Mutating a minibinder against a putative transcriptional regulator

The target is a putative transcriptional regulator from Hyphomonadaceae, possibly one domain of it, and the binder has 91 residues. All structures and outcomes here come from computational prediction, and none is measured.

Target sequence: MMTNTSSHPASDSAASKARATRNAIIDSLKRDGPQSANNLAEQRKLTPMAVRLHLYDLHEEGLVDFTSERAQRGRPTKIWCLTDASSRIFPDAHQGLALEMISSMTSLFGEEGLKQVVDKHAENQCQRYKATLKEAKSLSIIQKLNKLAELRTNEGYIAEVRPDGDGFLFLENHCPICSAAQACQRLCSNELSVFKSVLGDSVEIDRIEHILTGARRCAYRVTSK

Starting design: NSEDDREVIAYLMRRLRVIYRMFRNNLDDDYGGDPRRRNRRAYEYIDFLLNEISGYLPDLRRRMRRRVREMYRRGASYEDAIDALMRILRQ

Co-folded model of the target and the binder:
Amino acid sequence: MMTNTSSHPASDSAASKARATRNAIIDSLKRDGPQSANNLAEQRKLTPMAVRLHLYDLHEEGLVDFTSERAQRGRPTKIWCLTDASSRIFPDAHQGLALEMISSMTSLFGEEGLKQVVDKHAENQCQRYKATLKEAKSLSIIQKLNKLAELRTNEGYIAEVRPDGDGFLFLENHCPICSAAQACQRLCSNELSVFKSVLGDSVEIDRIEHILTGARRCAYRVTSK
Amino acid sequence: NSEDDREVIAYLMRRLRVIYRMFRNNLDDDYGGDPRRRNRRAYEYIDFLLNEISGYLPDLRRRMRRRVREMYRRGASYEDAIDALMRILRQ
């Protein structure tokens, strides 16, 4: 008995058709490299007018650019190509690769081997952060926290510092490595150890909210000893 | 339905802006710098766009096509034609 009855209306809108045409042009430039609007039109069975409208729209978005190719006769032909910025619209496999590497390290070297790799990563992080904070000698606790928030934000954590009674909250609003941290929780436990080492013995820091246990973000309470 | 209509209207407004900038900045230079040929070509793009939405918003499309044809016959610039269509679309 065939019973597949999902009945969503087909999306045939002019906008949907234009989106498909735009994607086809991008795909042709990716697969076949730089080419003229006329070549794209022939390849995709589109009018040159349709292709040019999409190309100039993509150009305003920064996703394509053109050079002029010298012609034997007539006017120079624009040769369209994808820009470096267009890389953002293609699939990104870095998350999957990271998870595969964690799995492979465990398979080949066991949990102790993975631990050593993750601990080395934390050591390198700590060295980088200390070098940056070392340049700003005699910093107050709030100044150190603000520099640490900047470093973490550059790494994708969207970090910020807020006053909290006689101390501070150090907030990380996003975890850019969440999938890897779920596969290897030592990444998270090492984070607190790195912060303790970087902020120094005059500071007490504890995690009070953890995104991996259901909080909407990671939060640390920071006080002076 | 009205959600599909809004999507078609937004599509038209976006494409009209592309045509406007394309010709204002001389990005399509098939015309050798001739302002009358450029203006005629811009109207051809506008007409092409209205043909692309054939089957959508038929009363609105017919109003826009009538306005564009009248403006072209009177020698109006493509800038004025696009402005007029934008006013129709904002209603």

The binder's first helix lies across a helical face of the target. Glu7 and Tyr11 rest on the target's Ala14, Ala15 and Ala18, while Arg15, Val18, Ile19 and Met22 cover its Leu53 to Asp57 stretch, and Arg21 pairs with its Glu60. In the following loop, binder Leu27 meets target Tyr56 and Lys78. From the second helix, Tyr45 and Phe48 lie against target Met49 and Leu53. Each trial mutates the best design so far.

1. Problem: What does Arg14Tyr, in the binder's first helix, do? Solution: Predicted binding is much weaker. The arginine only grazes target Asp57, whereas tyrosine packs against it and forms a hydrogen bond, and binder Arg15 loses touch with target His54. Removing a positive charge near the target's acidic Asp57 and Glu61 may cost more than the new contacts repay.

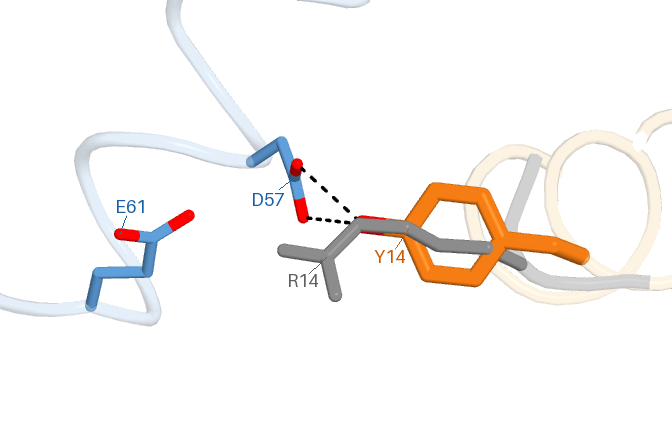
Arg14Tyr beside target Asp57 and Glu61, with the old side chain gray, the new one orange and target residues blue. Here and below, any dashes link polar atoms that lie close in one sampled model; the text goes by what most predictions agree on, which may be fewer bonds.

2. Problem: How does Arg15Gln, next along the helix, fare? Solution: It is predicted to bind more tightly and is carried forward. Arginine packs on target Leu53 and His54, hydrogen-bonds to the Leu53 backbone and forms a salt bridge with Asp57. Glutamine merely brushes Leu53 and Asp57, but binder Glu7 gains a salt bridge with target Arg19. Perhaps the smaller residue lets the helix settle differently.

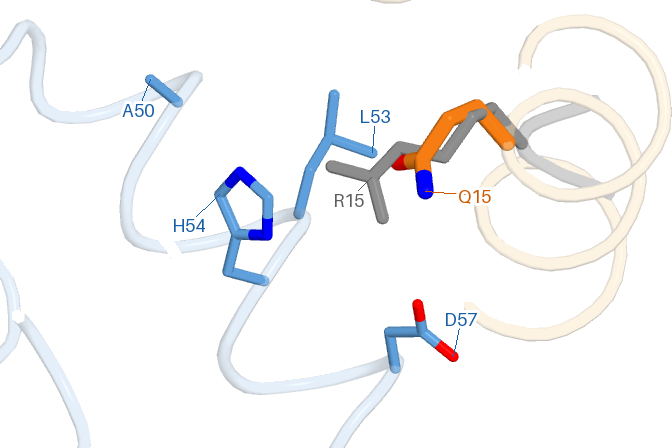
Arg15Gln with target Ala50, Leu53, His54 and Asp57.

3. Problem: What follows from Gly32Asp, in the loop after the first helix? Solution: Predicted binding is about the same, and Gly32 stays. Glycine has no lasting target contact, and aspartate just reaches target Arg75. Binder Asp29 also gains a salt bridge with target Arg52, without evident benefit.

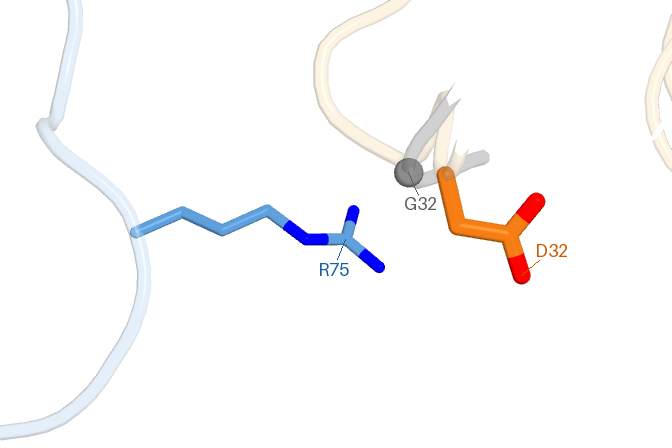
Gly32Asp with target Arg75.

4. Problem: What is the effect of Leu27Gln, earlier in that loop? Solution: The calculation shows no real preference, so leucine remains. Both residues pack on target Tyr56 and make backbone hydrogen bonds to Tyr56 and Lys78, which need no particular side chain. Binder Tyr11 loses its contact with target Ala15.

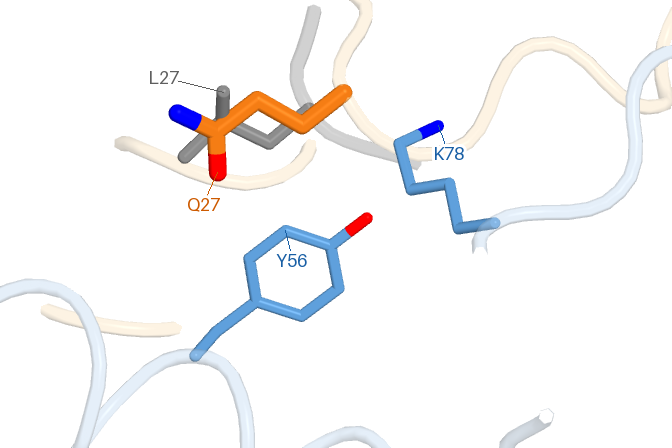
Leu27Gln with target Tyr56 and Lys78.

5. Problem: How does Tyr45Phe, in the second helix, compare? Solution: The modelled interaction gets weaker. Phenylalanine keeps tyrosine's packing on target Met49 and Leu53 and adds Arg52, so the contacts do not explain the loss. The missing hydroxyl may matter, although it shows no hydrogen bond to the target.

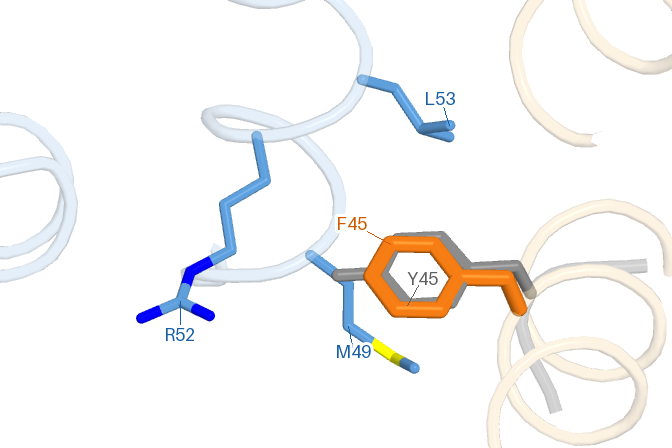
Tyr45Phe with target Met49, Arg52 and Leu53.

6. Problem: What happens with Gln15Glu, in the first helix? Solution: It is strongly disfavored by the calculation. Glutamine lightly touches target Leu53 and Asp57, but with glutamate the binder cannot be placed reliably. A negative charge probably repels Asp57, a problem neither glutamine nor arginine has.

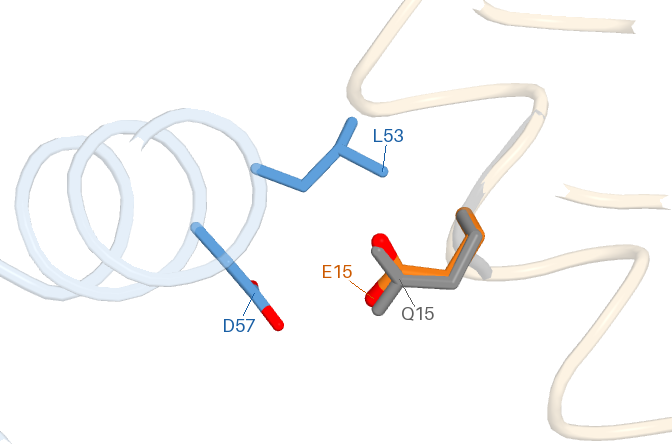
Gln15Glu, laid onto the earlier design's pose, with target Leu53 and Asp57.

7. Problem: What does Val8Thr, near the start of the first helix, change? Solution: Predicted binding is stronger, and the mutation joins Gln15 in the best design so far. Valine only skims target Ala14. Threonine, similar in size but bearing a hydroxyl, packs there and hydrogen-bonds to the backbone. Binder Asp4 gains a hydrogen bond to the target's Asp12 backbone and packs on Ser13, while Glu7 trades packing on Ala15 for a hydrogen bond to Ser13. The hydroxyl plausibly helps seat this end of the helix.

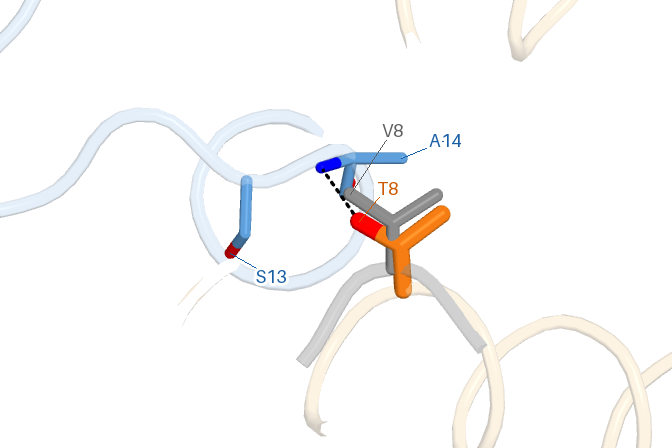
Val8Thr with target Ser13 and Ala14.

8. Problem: How does Asp4Ala, at the binder's N-terminal end, turn out? Solution: The modelled interaction is essentially unchanged, and Asp4 stays. Alanine gives up the hydrogen bond and packing at target Asp12 and Ser13, leaving only glancing contact. Binder Ile53 gains target Ala14, and binder Asp30 stops packing on target Arg75. The aspartate's contacts appear dispensable.

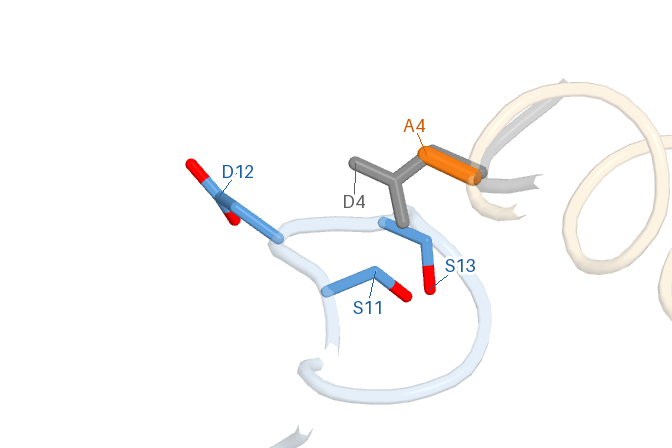
Asp4Ala with target Ser11, Asp12 and Ser13.

9. Problem: What does the loop mutation Leu27Gln do now that Thr8 is present? Solution: Predicted binding again holds level, and leucine is retained. This time glutamine loses the steady contacts with target Tyr56 and Lys78. Binder Asp4 gains a hydrogen bond to target Ser11 and binder Ile53 packs on target Ala14, which may compensate.

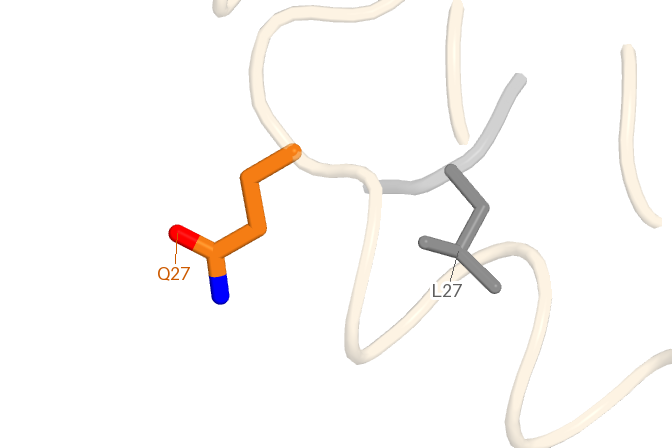
Leu27Gln, with the old binder laid onto the new pose and no target residue near enough to draw.

10. Problem: What comes of Arg41Ile, in the second helix? Solution: It is neither favored nor disfavored by the calculation and is not kept. Arginine sits near the like-charged target Arg52, while isoleucine makes no persistent contact. Binder Tyr56 gains a hydrogen bond to target Lys17, but the Asp4 hydrogen bond and Asp30 packing lapse. Any repulsion relieved seems small or offset.

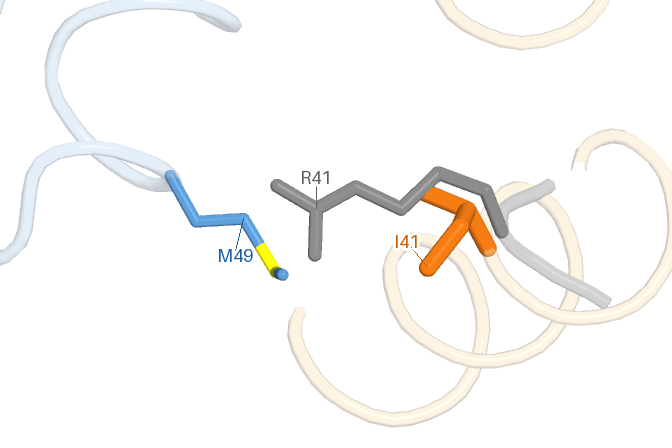
Arg41Ile with target Met49.

11. Problem: How does Met64Leu, in the third helix, perform? Solution: It is predicted to bind about as tightly, and methionine stays. Neither hydrophobic residue has steady contact with the target. The same Asp4 and Asp30 contacts lapse even with this remote mutation, suggesting that they are marginal.

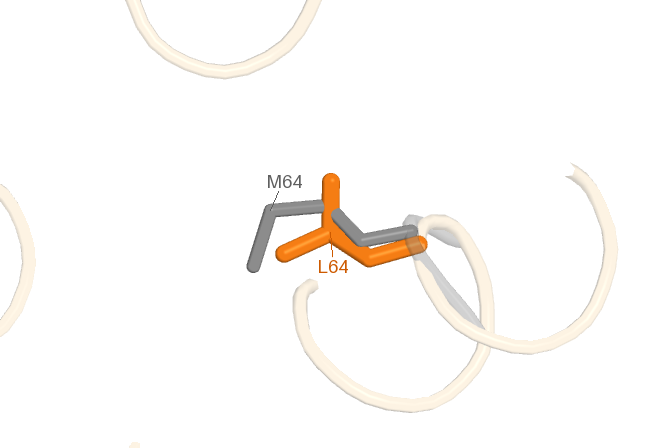
Met64Leu, with no target residue near enough to draw.

12. Problem: What is the result of Phe48Gln, in the second helix? Solution: Predicted binding hardly moves, so Phe48 remains. Phenylalanine packs on target Met49, Ala50 and Leu53. Glutamine keeps the first two and hydrogen-bonds to Thr47, while binder Glu44 and Ile53 pick up target Met49 and Ala14, respectively. These gains may balance the lost ring.

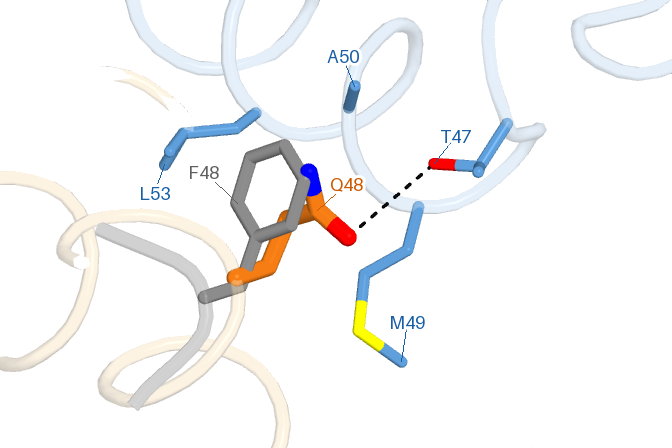
Phe48Gln with target Thr47, Met49, Ala50 and Leu53.

13. Problem: What does Asp28Leu, in the loop, do? Solution: The modelled interaction stays comparable, and aspartate is retained. A salt bridge with target Arg52 gives way to packing on the same residue. Arginine offers both a charged tip and a hydrocarbon stem, which may be why either partner serves.

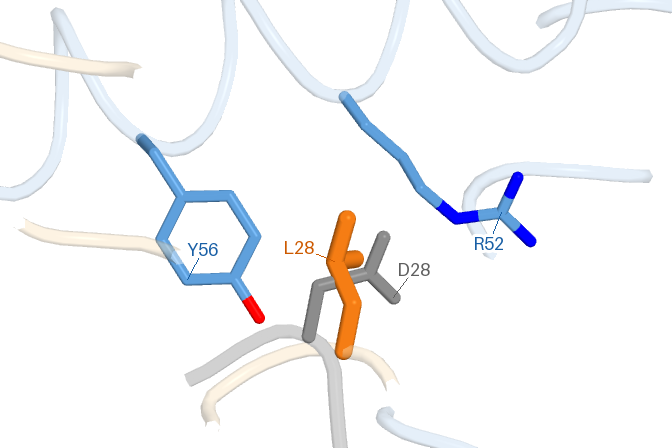
Asp28Leu with target Arg52 and Tyr56.

14. Problem: How does Gly32Asn, further along the loop, fare? Solution: Predicted binding is much the same, and glycine stays. Glycine now grazes target Arg75, whereas asparagine has no regular partner. Together with the aspartate trial, this suggests a peripheral position.

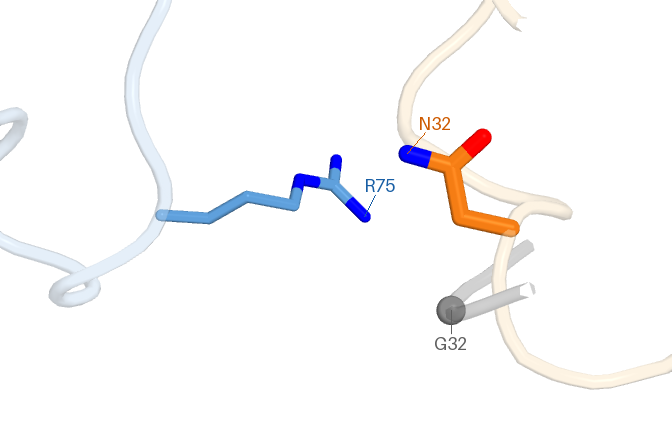
Gly32Asn with target Arg75.

15. Problem: What happens with Tyr45Asp, in the second helix? Solution: The design is predicted to bind more weakly. Tyrosine's packing on target Met49 is replaced by a salt bridge with Arg52. Binder Asp30 gains a backbone hydrogen bond to target Arg75, and the Asp4 hydrogen bond goes. The new polar contacts apparently cannot replace what tyrosine provides.

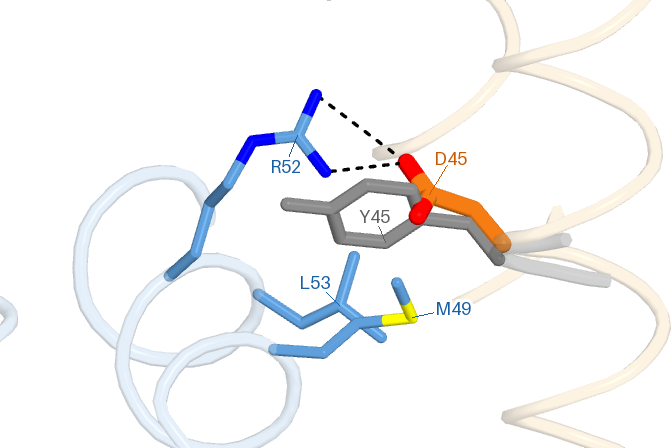
Tyr45Asp with target Met49, Arg52 and Leu53.

16. Problem: What about Tyr45Lys at the same position? Solution: The modelled interaction gets much weaker. Tyrosine rests on target Met49, but the lysine variant yields no trustworthy placement. Losing the ring while bringing a positive charge near target Arg52 could explain why it fares worse than phenylalanine or aspartate.

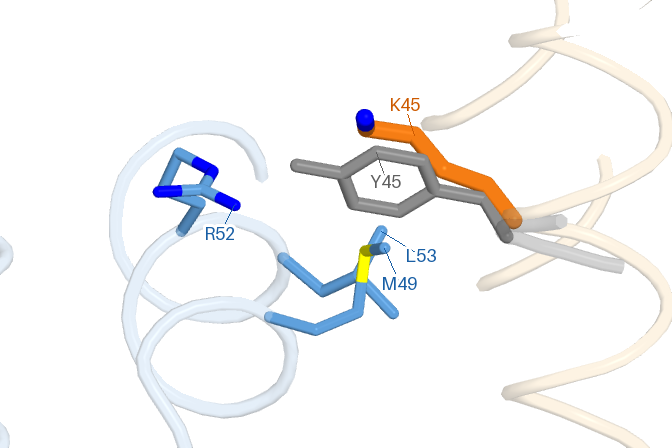
Tyr45Lys with target Met49, Arg52 and Leu53.

17. Problem: What is the effect of Met22Asp, late in the first helix? Solution: Predicted binding is far weaker. Both side chains pack on target Tyr56, and the binder's own Tyr56 gains a hydrogen bond to target Lys17, so the contacts alone do not explain it. Pressing a carboxylate against an aromatic ring, near target Asp57, is probably costly.

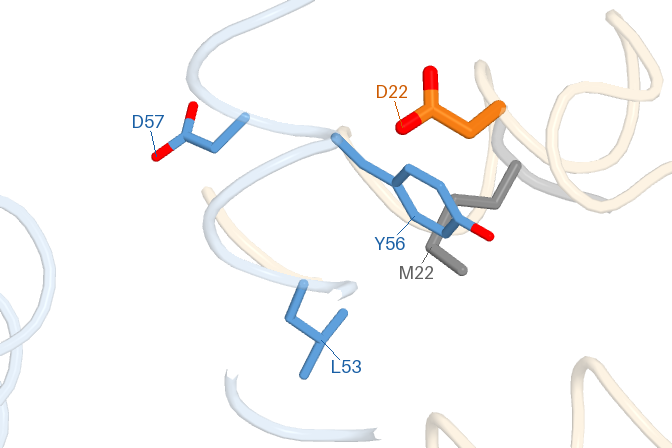
Met22Asp with target Leu53, Tyr56 and Asp57.

The best design overall is Val8Thr/Arg15Gln. It is predicted to bind more tightly than the starting design, with a confidently modelled interface.

Final design: NSEDDRETIAYLMRQLRVIYRMFRNNLDDDYGGDPRRRNRRAYEYIDFLLNEISGYLPDLRRRMRRRVREMYRRGASYEDAIDALMRILRQ

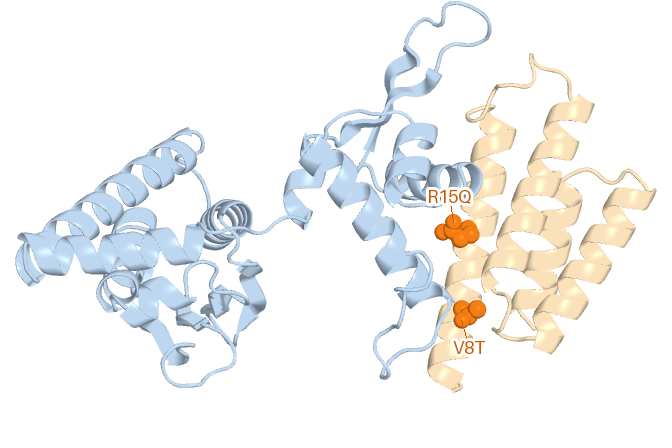
The final complex, with the target pale blue, the binder pale orange and the side chains that differ from the start as orange spheres.

The predictions favor a first helix that matches each patch it crosses. At binder position 8, they prefer threonine, which can hydrogen-bond to the target's Ala14 backbone. At the acidic patch they favor Arg14, which in the final model pairs with target Asp57 and Glu61, and neutral Gln15, which there hydrogen-bonds to Asp57. Against target Tyr56 they favor hydrophobic Met22, and against target Met49, Tyr45 over every replacement tried. Binder Tyr11, Val18, Ile19 and Arg21 also form part of the interface but are untested.

The calculation argues against acidic residues at binder positions 15 and 22, tyrosine at 14, and phenylalanine, aspartate or especially lysine at 45. Positions 4, 27, 28, 32, 41, 48 and 64 tolerate the mutations tried without improving. An added hydrogen bond or salt bridge does not by itself ensure stronger predicted binding.